Designing a nanobody against a HIT domain-containing protein

How does a binder grip a surface where opposite charges sit close together? This site on a HIT domain-containing protein from Burkholderiales is mostly helical, and it mixes acidic and basic side chains with polar groups and small nonpolar patches. Covering a charged or polar group strips away its water, so a binder has to offer a suitable partner in return.

Target sequence: MHTETPASCPLCQPQDETLIWHDEQFRVIAVDDPAYPGFTRVIWNAHAAEMTDLPPAARAHLMQAVWTVEQALRDTLQPHKINLASLGNMVPHLHWHLIPRWQDDLHFPDPVWAAPKHDPARHVIWHDSRLKAIRARLPECHAHIRSALALR

Starting nanobody (VHH) sequence: EVQLVESGGGLVQAGGSLRLSCAASGRTFSINAIGWFRQAPGKERTFVARIYSGSGITYYADSVKGRFTISRDNAKNTVYLQMNSLKPEDTAIYYCAAIDKRSGSVEYDYWGQGTQVTVSS

This is the structural model for those sequences.
């Protein structure tokens, strides 16, 4: 049973989103995390909690959007890995996290919600070289995402 | 492992056109993107345009958008820069460069020797 849109759901009632793409069914936003440039969410517009609450065609449509965004992140930022996670314990409204990961990022190989690594050499490389280069590419990365989604 | 050779530079009057070529050889399957950069005398090297090998999606510096077009011929492993409506400020050595998809970096791994473009007023 599909319930009404909750007035308190932050994804039904968004505030201050950095929008990359929006259409009738989903939107793509940039997550402002200084430590994880390129962190992106694909958000289903309607209030649904789980992938299996969606009809099969809608599931396929949403996942095609997720994979399209993943490929654009890989092309423009060249991360060592992409982490894909739905999660949703805090906000039970269907969204996918796409998190570019580098072997020298603050948590690798652990999830970004784990305790960060405290290796000083890692912090110097990440902050002084890698992060600056990645951030400089973000405007192009977002333009690439828009182009890739438009071409599908 | 990847070699890049530019050609097509020369002298042209303002308002004219030139097409630069960047021929890639070696391990070309590992190329993620090819870009063009330029360096005017006494200035830093600056980005001009980039094309991604897989998607064919392009990106341009604001100063050349609408005047320059980057394109590719995959059969020839060659990337082109069509430069139209040239201005004296476009005078520079033009370099092609390639990003290796194995590096995990957004930096360019391979560089060509450069080709001179001179735009006279």
């Amino acid at each position: 049973m599909h319930t009404e849109t909750p007035a308190s759901c932050p994804l039904c009632q968004p505030q201050d989103e950095t929008l990359i793409w929006h259409d009738e069914q989903f939107r793509v936003i940039a997550v402002d995390d200084p430590a994880y440039p390129g962190f992106t969410r694909v958000i289903w517009n309607a209030h649904a909690a789980e992938m299996t609450d969606l009809p099969p065609a809608a599931r396929a449509h949403l996942m095609q959007a997720v994979w399209t965004v993943e490929q654009a992140l890989r092309d423009t930022l060249q991360p060592h890995k992409i982490n894909l996670a739905s999660l949703g314990n805090m906000v039970p409204h269907l969204h996918w996290h796409l998190i570019p990961r580098w072997q020298d990022d603050l948590h690798f190989p652990d999830p970004v919600w784990a305790a960060p690594k405290h290796d000083p050499a890692r912090h110097v490389i990440w902050h002084d070289s890698r992060l600056k280069a990645i951030r400089a590419r973000l405007p192009e990365c977002h333009a690439h995402i828009r182009s890739a989604l438009a071409l599908r | 492992e990847v070699q890049l050779v530019e050609s097509g530079g020369g002298l042209v009057q303002a308002g004219g056109s030139l097409r630069l070529s960047c021929a890639a050889s070696g391990r070309t399957f590992s190329i993620n993107a090819i870009g063009w950069f330029r360096q005017a005398p006494g200035k830093e090297r600056t980005f001009v345009a980039r094309i991604y090998s897989g998607s064919g999606i392009t990106y341009y510096a604001d100063s050349v958008k609408g005047r320059f077009t980057i394109s590719r011929d995959n059969a020839k492993n060659t990337v082109y820069l069509q430069m139209n409506s040239l201005k004296p400020e476009d005078t520079a050595i033009y370099y092609c460069a390639a990003i290796d998809k194995r590096s995990g970096s957004v930096e360019y791994d391979y560089w060509g020797q450069g080709t001179q473009v001179t735009v006279s007023s």

All structures here are computed, and every effect on binding is predicted from them rather than measured. Residues are numbered sequentially along each chain, not by an antibody scheme. Each round makes one replacement in the current lead, the best nanobody so far, and the replacement is carried forward only if the new design scores above it.

1. What happens on changing serine 105 to leucine in the binder's CDR3 loop? Result: the design scores far below the starting nanobody. Ser105 hydrogen bonds through its backbone to target Gln78, and with leucine the complex can no longer be modelled reliably. Leucine has the same backbone groups, so its bulk or nonpolar character may be what disturbs the loop.

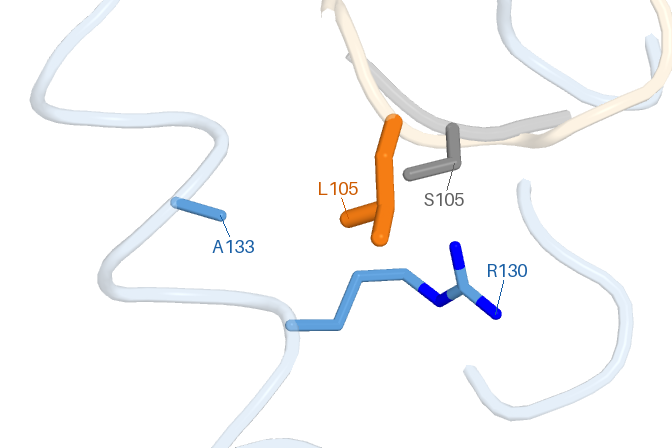
Serine 105 to leucine, with the old side chain in gray, the new one in orange, and target Arg130 and Ala133 in blue. These views use one predicted model apiece and draw its polar contacts as dashes; the text goes by what most predictions agree on, which may be fewer bonds.

2. How does the design respond to changing glycine 54 to arginine in CDR2? Result: predicted binding is much stronger, and this becomes the current lead. Gly54 has no consistent contact, whereas Arg54 lies against target Gln71 and Asp75 and forms a salt bridge with the aspartate. Binder Tyr59 also gains packing and hydrogen bonds with target His144. The long, positive side chain seems to suit this acidic spot, and it may help seat the rest of the loop.

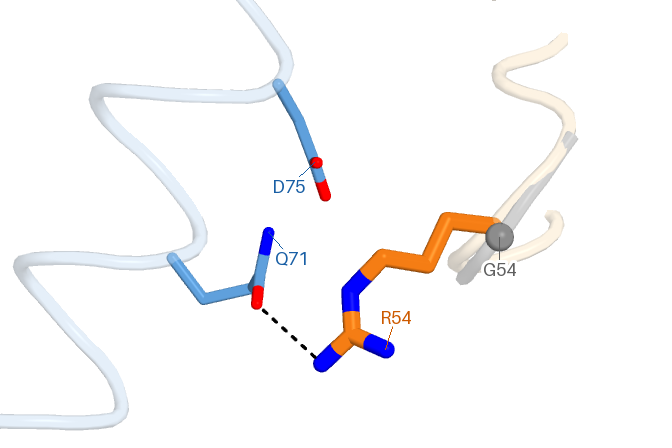
Glycine 54 to arginine, with target Gln71 and Asp75.

3. What follows from changing aspartate 100 to glutamine in CDR3? Result: the variant scores far below the current lead. Either residue makes a backbone hydrogen bond to target Gln78. Elsewhere, although new hydrogen bonds appear, binder Arg54 loses its salt bridge to target Asp75 and comes near the positive Arg74. Trading attraction for repulsion there is a plausible, indirect cause.

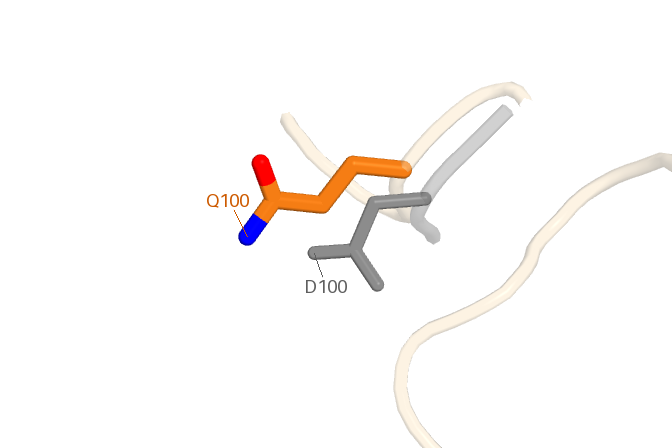
Aspartate 100 to glutamine, with no target residue near enough to be drawn.

4. What is the effect of changing arginine 50 to serine in CDR2? Result: predicted binding is much weaker. Arg50 rests against target Arg137, a like charge, but also forms a salt bridge with Glu140. Serine yields no dependable model of the complex. It is short and uncharged, which suggests that losing the bridge costs more than any relief from repulsion repays.

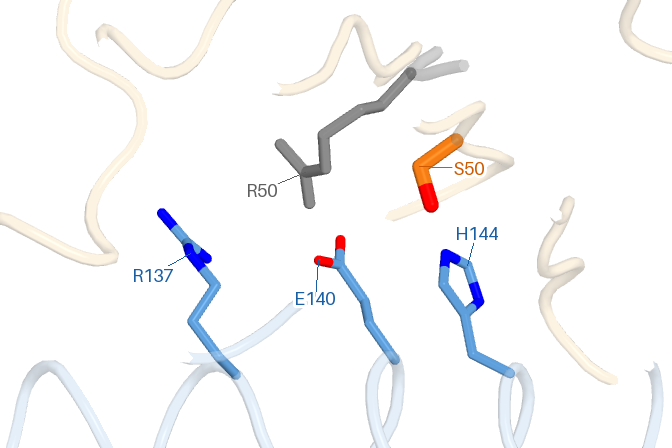
Arginine 50 to serine, with target Arg137, Glu140 and His144.

5. How does valine 106 to threonine fare in CDR3? Result: it scores far below the current lead. Val106 nestles among target Leu77, Ala133 and Arg137. Threonine keeps the backbone hydrogen bond to Arg137 but loses the Ala133 contact, and binder Gly104 loses its bond to target Trp102. The two side chains are similar in shape, so the likely problem is a hydroxyl in a spot that suits a methyl group.

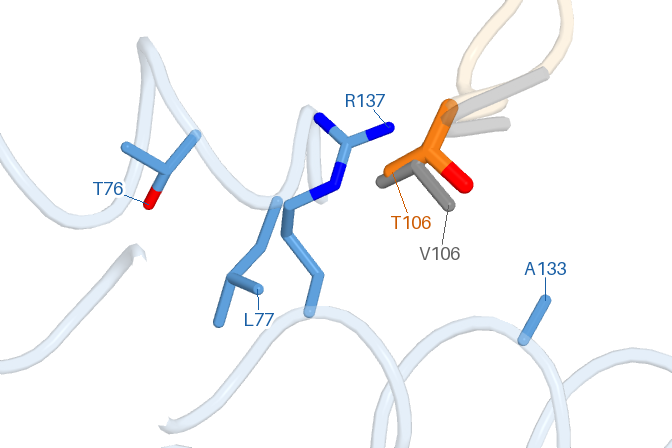
Valine 106 to threonine, among target Thr76, Leu77, Ala133 and Arg137.

6. What comes of changing arginine 54 to lysine in CDR2? Result: predicted binding is much weaker. Lysine only grazes target Gln71 and makes no salt bridge with Asp75, while binder Tyr59 loses its hold on target His144. Positive charge alone appears insufficient. Arginine's longer reach and flat, hydrogen-bonding tip probably matter too.

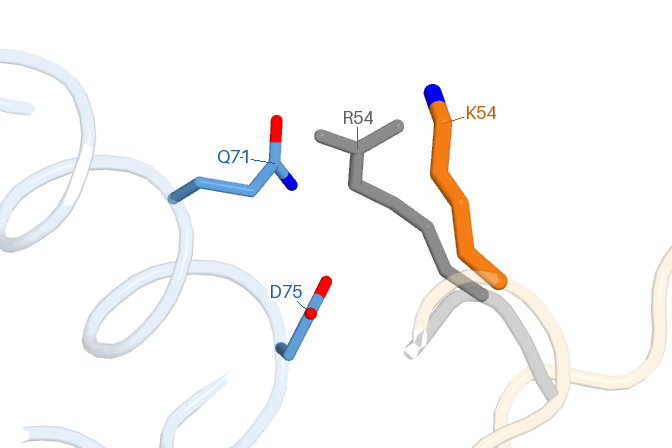
Arginine 54 to lysine, beside target Gln71 and Asp75.

7. Back in CDR3, what about serine 105 to glutamine? Result: the design scores below the current lead. The backbone hydrogen bond to target Gln78 persists, so the contacts do not explain the drop. Together with the leucine result, it suggests that this position prefers a small side chain.

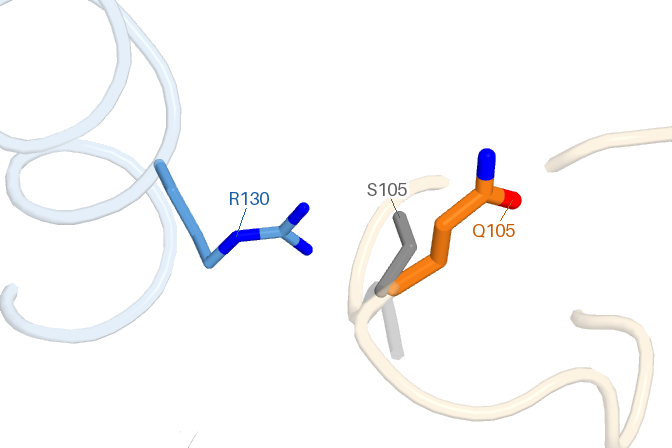
Serine 105 to glutamine, with target Arg130.

8. What does changing isoleucine 57 to asparagine do in CDR2? Result: it makes predicted binding much weaker. In the current lead, Ile57 lies along a target helix, touching His144, Ser147 and Leu151. Asparagine retains only His144, and binder Arg54 loses its contacts with target Gln71 and Asp75. Hydrogen bonds gained by binder Ser55 and Thr58 apparently cannot make up for these losses.

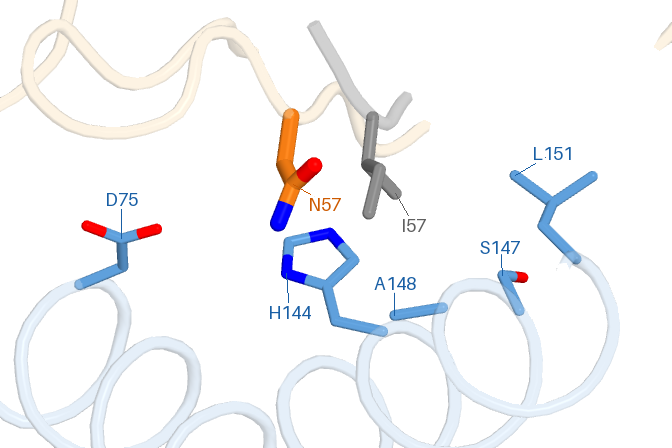
Isoleucine 57 to asparagine, with target Asp75, His144, Ser147, Ala148 and Leu151.

9. And how does isoleucine 57 to threonine compare? Result: this design scores far below the current lead. Threonine branches next to the backbone as isoleucine does, but it is shorter and more polar, and it touches only target His144. Binder Tyr59 also loses part of its contact with that histidine. Branching without nonpolar reach seems inadequate.

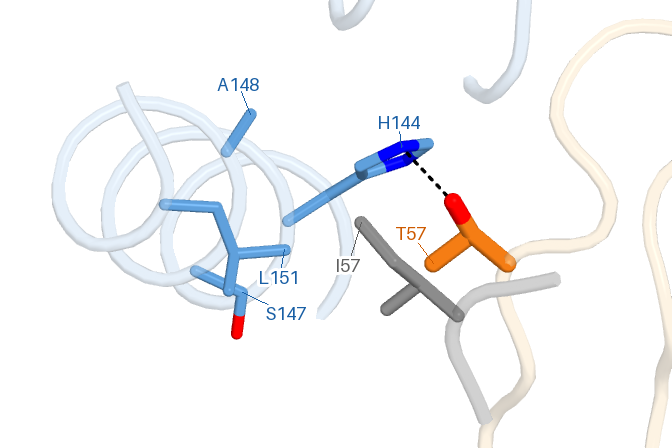
Isoleucine 57 to threonine, with target His144, Ser147, Ala148 and Leu151.

10. Further along CDR2, what happens with tyrosine 59 to arginine? Result: much weaker predicted binding. Tyr59 leans on target Glu140 and His144 and hydrogen bonds to the histidine's side chain and backbone. Arginine could in principle pair with the glutamate, but no reliable bound arrangement emerges. The aromatic ring and its hydroxyl probably provide a fit that a flexible cation cannot.

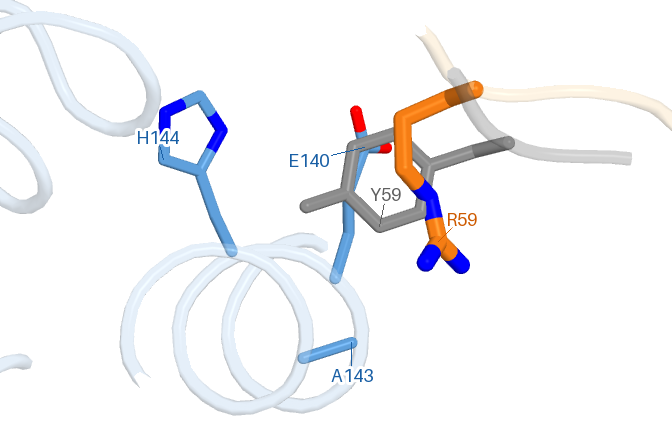
Tyrosine 59 to arginine, with target Glu140, Ala143 and His144.

11. In CDR1, what is the outcome of changing asparagine 32 to glutamate? Result: the variant scores far below the current lead. Asn32 hydrogen bonds to the backbone of target Asp75 and touches Gln78. With glutamate, the nanobody's placement becomes uncertain. A carboxylate cannot donate a hydrogen bond as an amide does, and its charge may be unwelcome near Asp75.

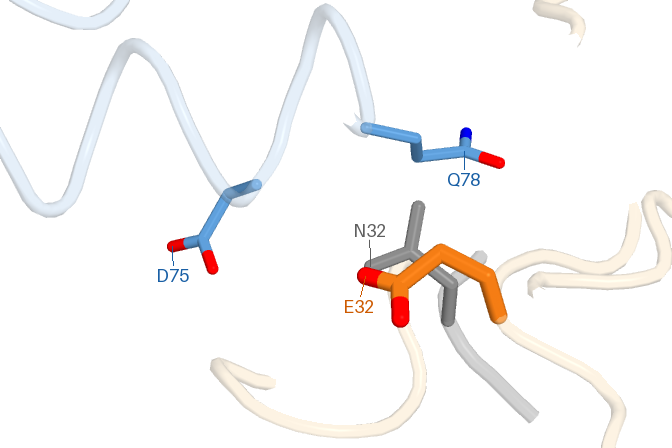
Asparagine 32 to glutamate, with target Asp75 and Gln78.

12. What follows from changing isoleucine 57 to leucine, its isomer? Result: predicted binding is much weaker. Leucine keeps target His144 but loses Ser147 and Leu151. Binder Tyr59 gives up its hydrogen bonds to His144, and binder Arg54 comes close to target Arg74. Since size and hydrophobicity hardly change, the position of the branch is the likely cause.

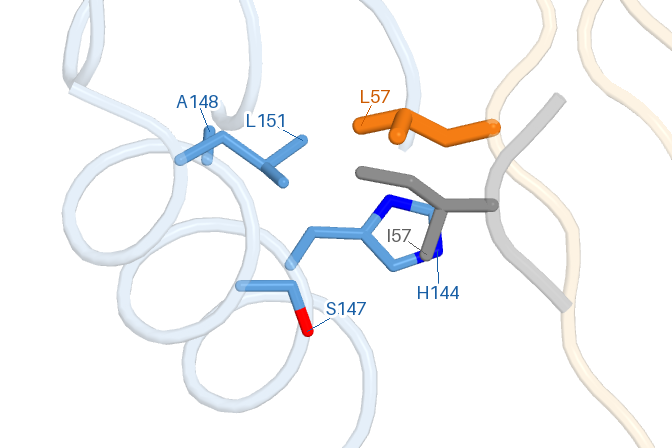
Isoleucine 57 to leucine, with target His144, Ser147, Ala148 and Leu151.

13. How does serine 55 to histidine fare in CDR2? Result: it scores far below the current lead. Ser55 hydrogen bonds to target His144, whereas the new histidine merely brushes that residue and Asp75. Binder Tyr59 loses some of its His144 contact as well. The polar ring seems to remove an interaction without supplying a useful one.

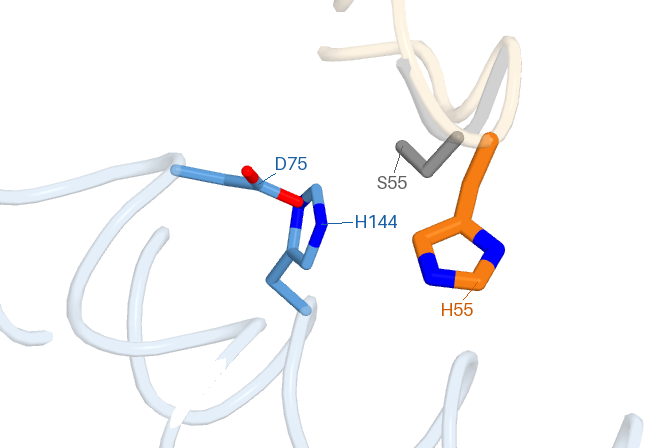
Serine 55 to histidine, with target Asp75 and His144.

14. What is the effect of changing isoleucine 99 to threonine in CDR3? Result: predicted binding is much weaker. Ile99 only skims target Gln78 and Arg137, and threonine adds a hydrogen bond to Gln78. However, binder Arg54 loses its packing and salt bridge with target Asp75, and binder Tyr59 loses its bond to the His144 backbone. The local gain appears outweighed by losses in another loop.

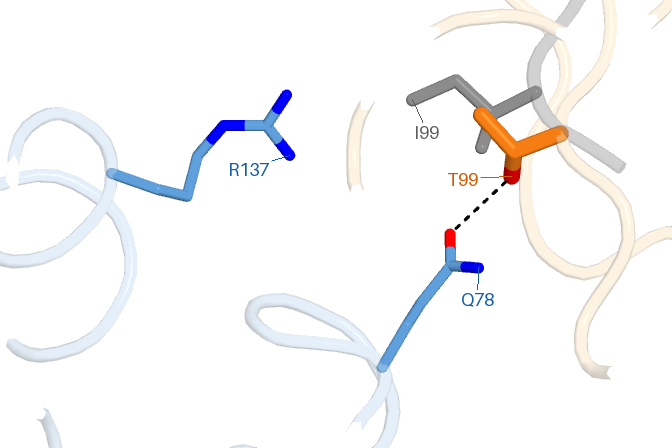
Isoleucine 99 to threonine, with target Gln78 and Arg137.

15. Near the end of CDR3, what about aspartate 109 to isoleucine? Result: the design scores below the current lead. Neither residue makes a lasting contact with the target, so the interface offers no explanation. An effect on the loop's own shape is one possibility.

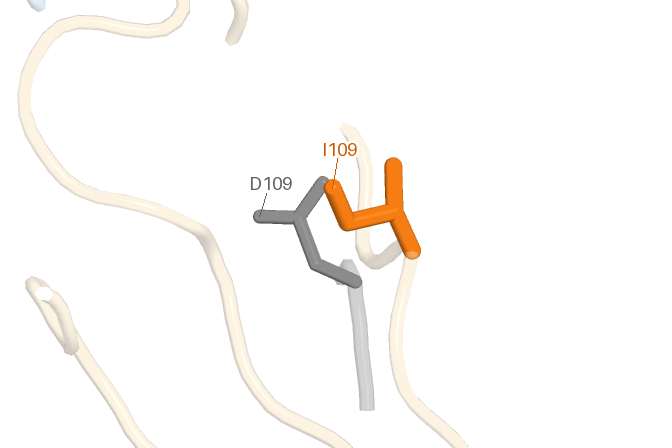
Aspartate 109 to isoleucine, with no target residue close enough to show.

16. What happens on changing serine 55 to leucine in CDR2? Result: predicted binding is stronger, and this design, which also carries Arg54, becomes the current lead. Leucine trades the hydrogen bond to target His144 for packing against Ala148. Around target Gln78, binder Asn32 swaps packing for a hydrogen bond and Ile99 gains contact, while Asp100 and Ser103 lose their bonds. Asn32 also reaches the backbone of target Arg74. The nonpolar contact, which neither serine nor histidine makes, plausibly explains the gain, though the other shifts may contribute.

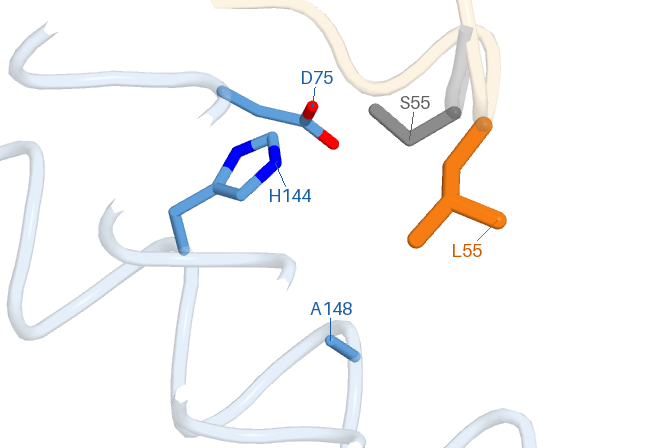
Serine 55 to leucine, with target Asp75, His144 and Ala148.

17. What comes of changing tyrosine 52 to phenylalanine in CDR2? Result: the variant scores far below the current lead. The ring still sits against target Asp75, Thr76, Glu140 and His144, but the hydrogen bond to Glu140 disappears with the hydroxyl. Some contacts shift elsewhere, including the loss of binder Val106's contact with target Ile134. The simplest reading is that covering the glutamate is costly when the ring offers it no polar partner.

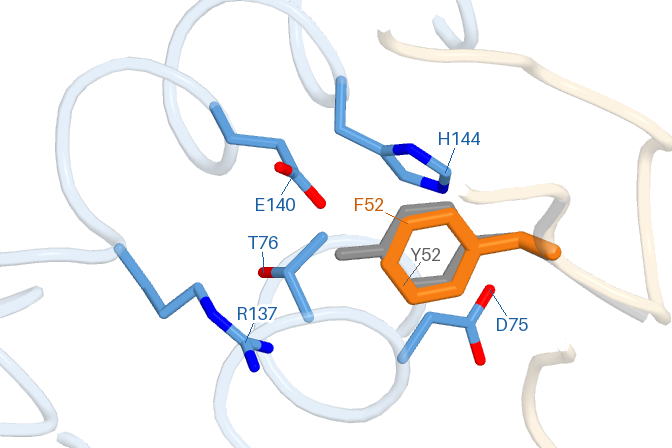
Tyrosine 52 to phenylalanine, with target Asp75, Thr76, Arg137, Glu140 and His144.

18. With binder Leu55 now in place, how does isoleucine 57 to asparagine fare? Result: predicted binding is weaker than for the current lead. Asparagine touches target His144 and this time hydrogen bonds to Ser147, but packing against Ser147 and Leu151 is lost. The drop is smaller than in round 8, perhaps because binder Arg54 keeps its contacts.

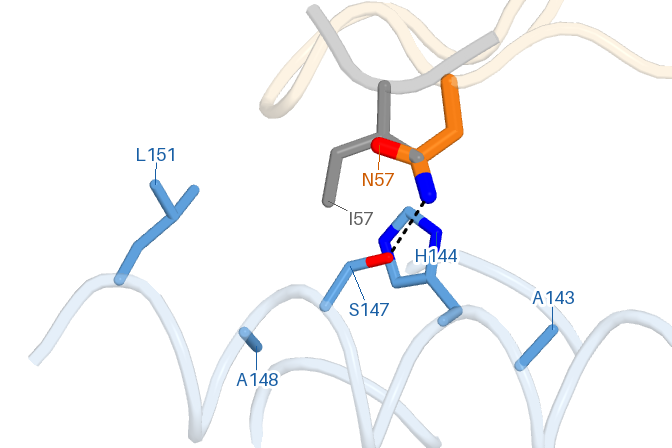
Isoleucine 57 to asparagine, with target Ala143, His144, Ser147, Ala148 and Leu151.

The best design overall comes from round 16. It combines glycine 54 to arginine with serine 55 to leucine, scores far above the starting nanobody, and has a confidently predicted interface.

Final sequence: EVQLVESGGGLVQAGGSLRLSCAASGRTFSINAIGWFRQAPGKERTFVARIYSRLGITYYADSVKGRFTISRDNAKNTVYLQMNSLKPEDTAIYYCAAIDKRSGSVEYDYWGQGTQVTVSS

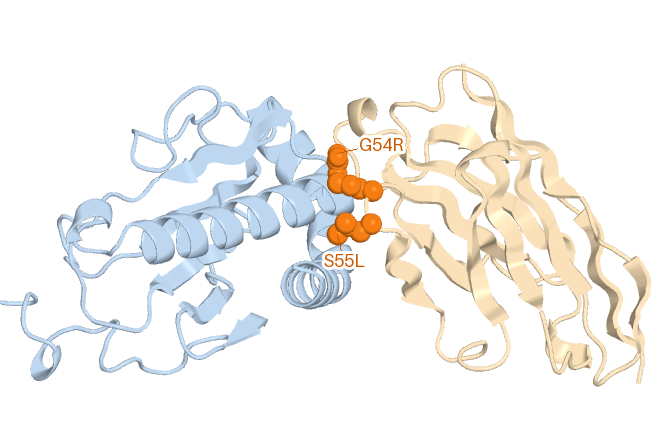
The final complex, with the target in pale blue, the binder in pale orange, and the changed side chains, Arg54 and Leu55, as orange spheres.

What does this target want from a binder? The predictions favor a CDR2 that gives the target's acidic residues specific partners: arginine at binder position 54 for Asp75, and both Arg50 and the hydroxyl of Tyr52 for Glu140. Along the target helix running from His144 to Leu151, they favor tyrosine at binder position 59 against the histidine, leucine at 55 against Ala148, and isoleucine at 57 reaching Leu151. In the other loops, they favor a neutral amide at 32, a small residue at 105, and nonpolar valine at 106 beside target Leu77 and Ala133, with the CDR3 backbone supplying hydrogen bonds.

The predictions disfavor negative charge at binder position 32, bulk at 105, and polar side chains at 57 or 106. They also argue for keeping Ile99, Asp100 and Asp109, whose roles look minor from their contacts. Avoid assuming that a similar side chain will serve: lysine at 54, leucine at 57 and phenylalanine at 52 all give much weaker predicted binding.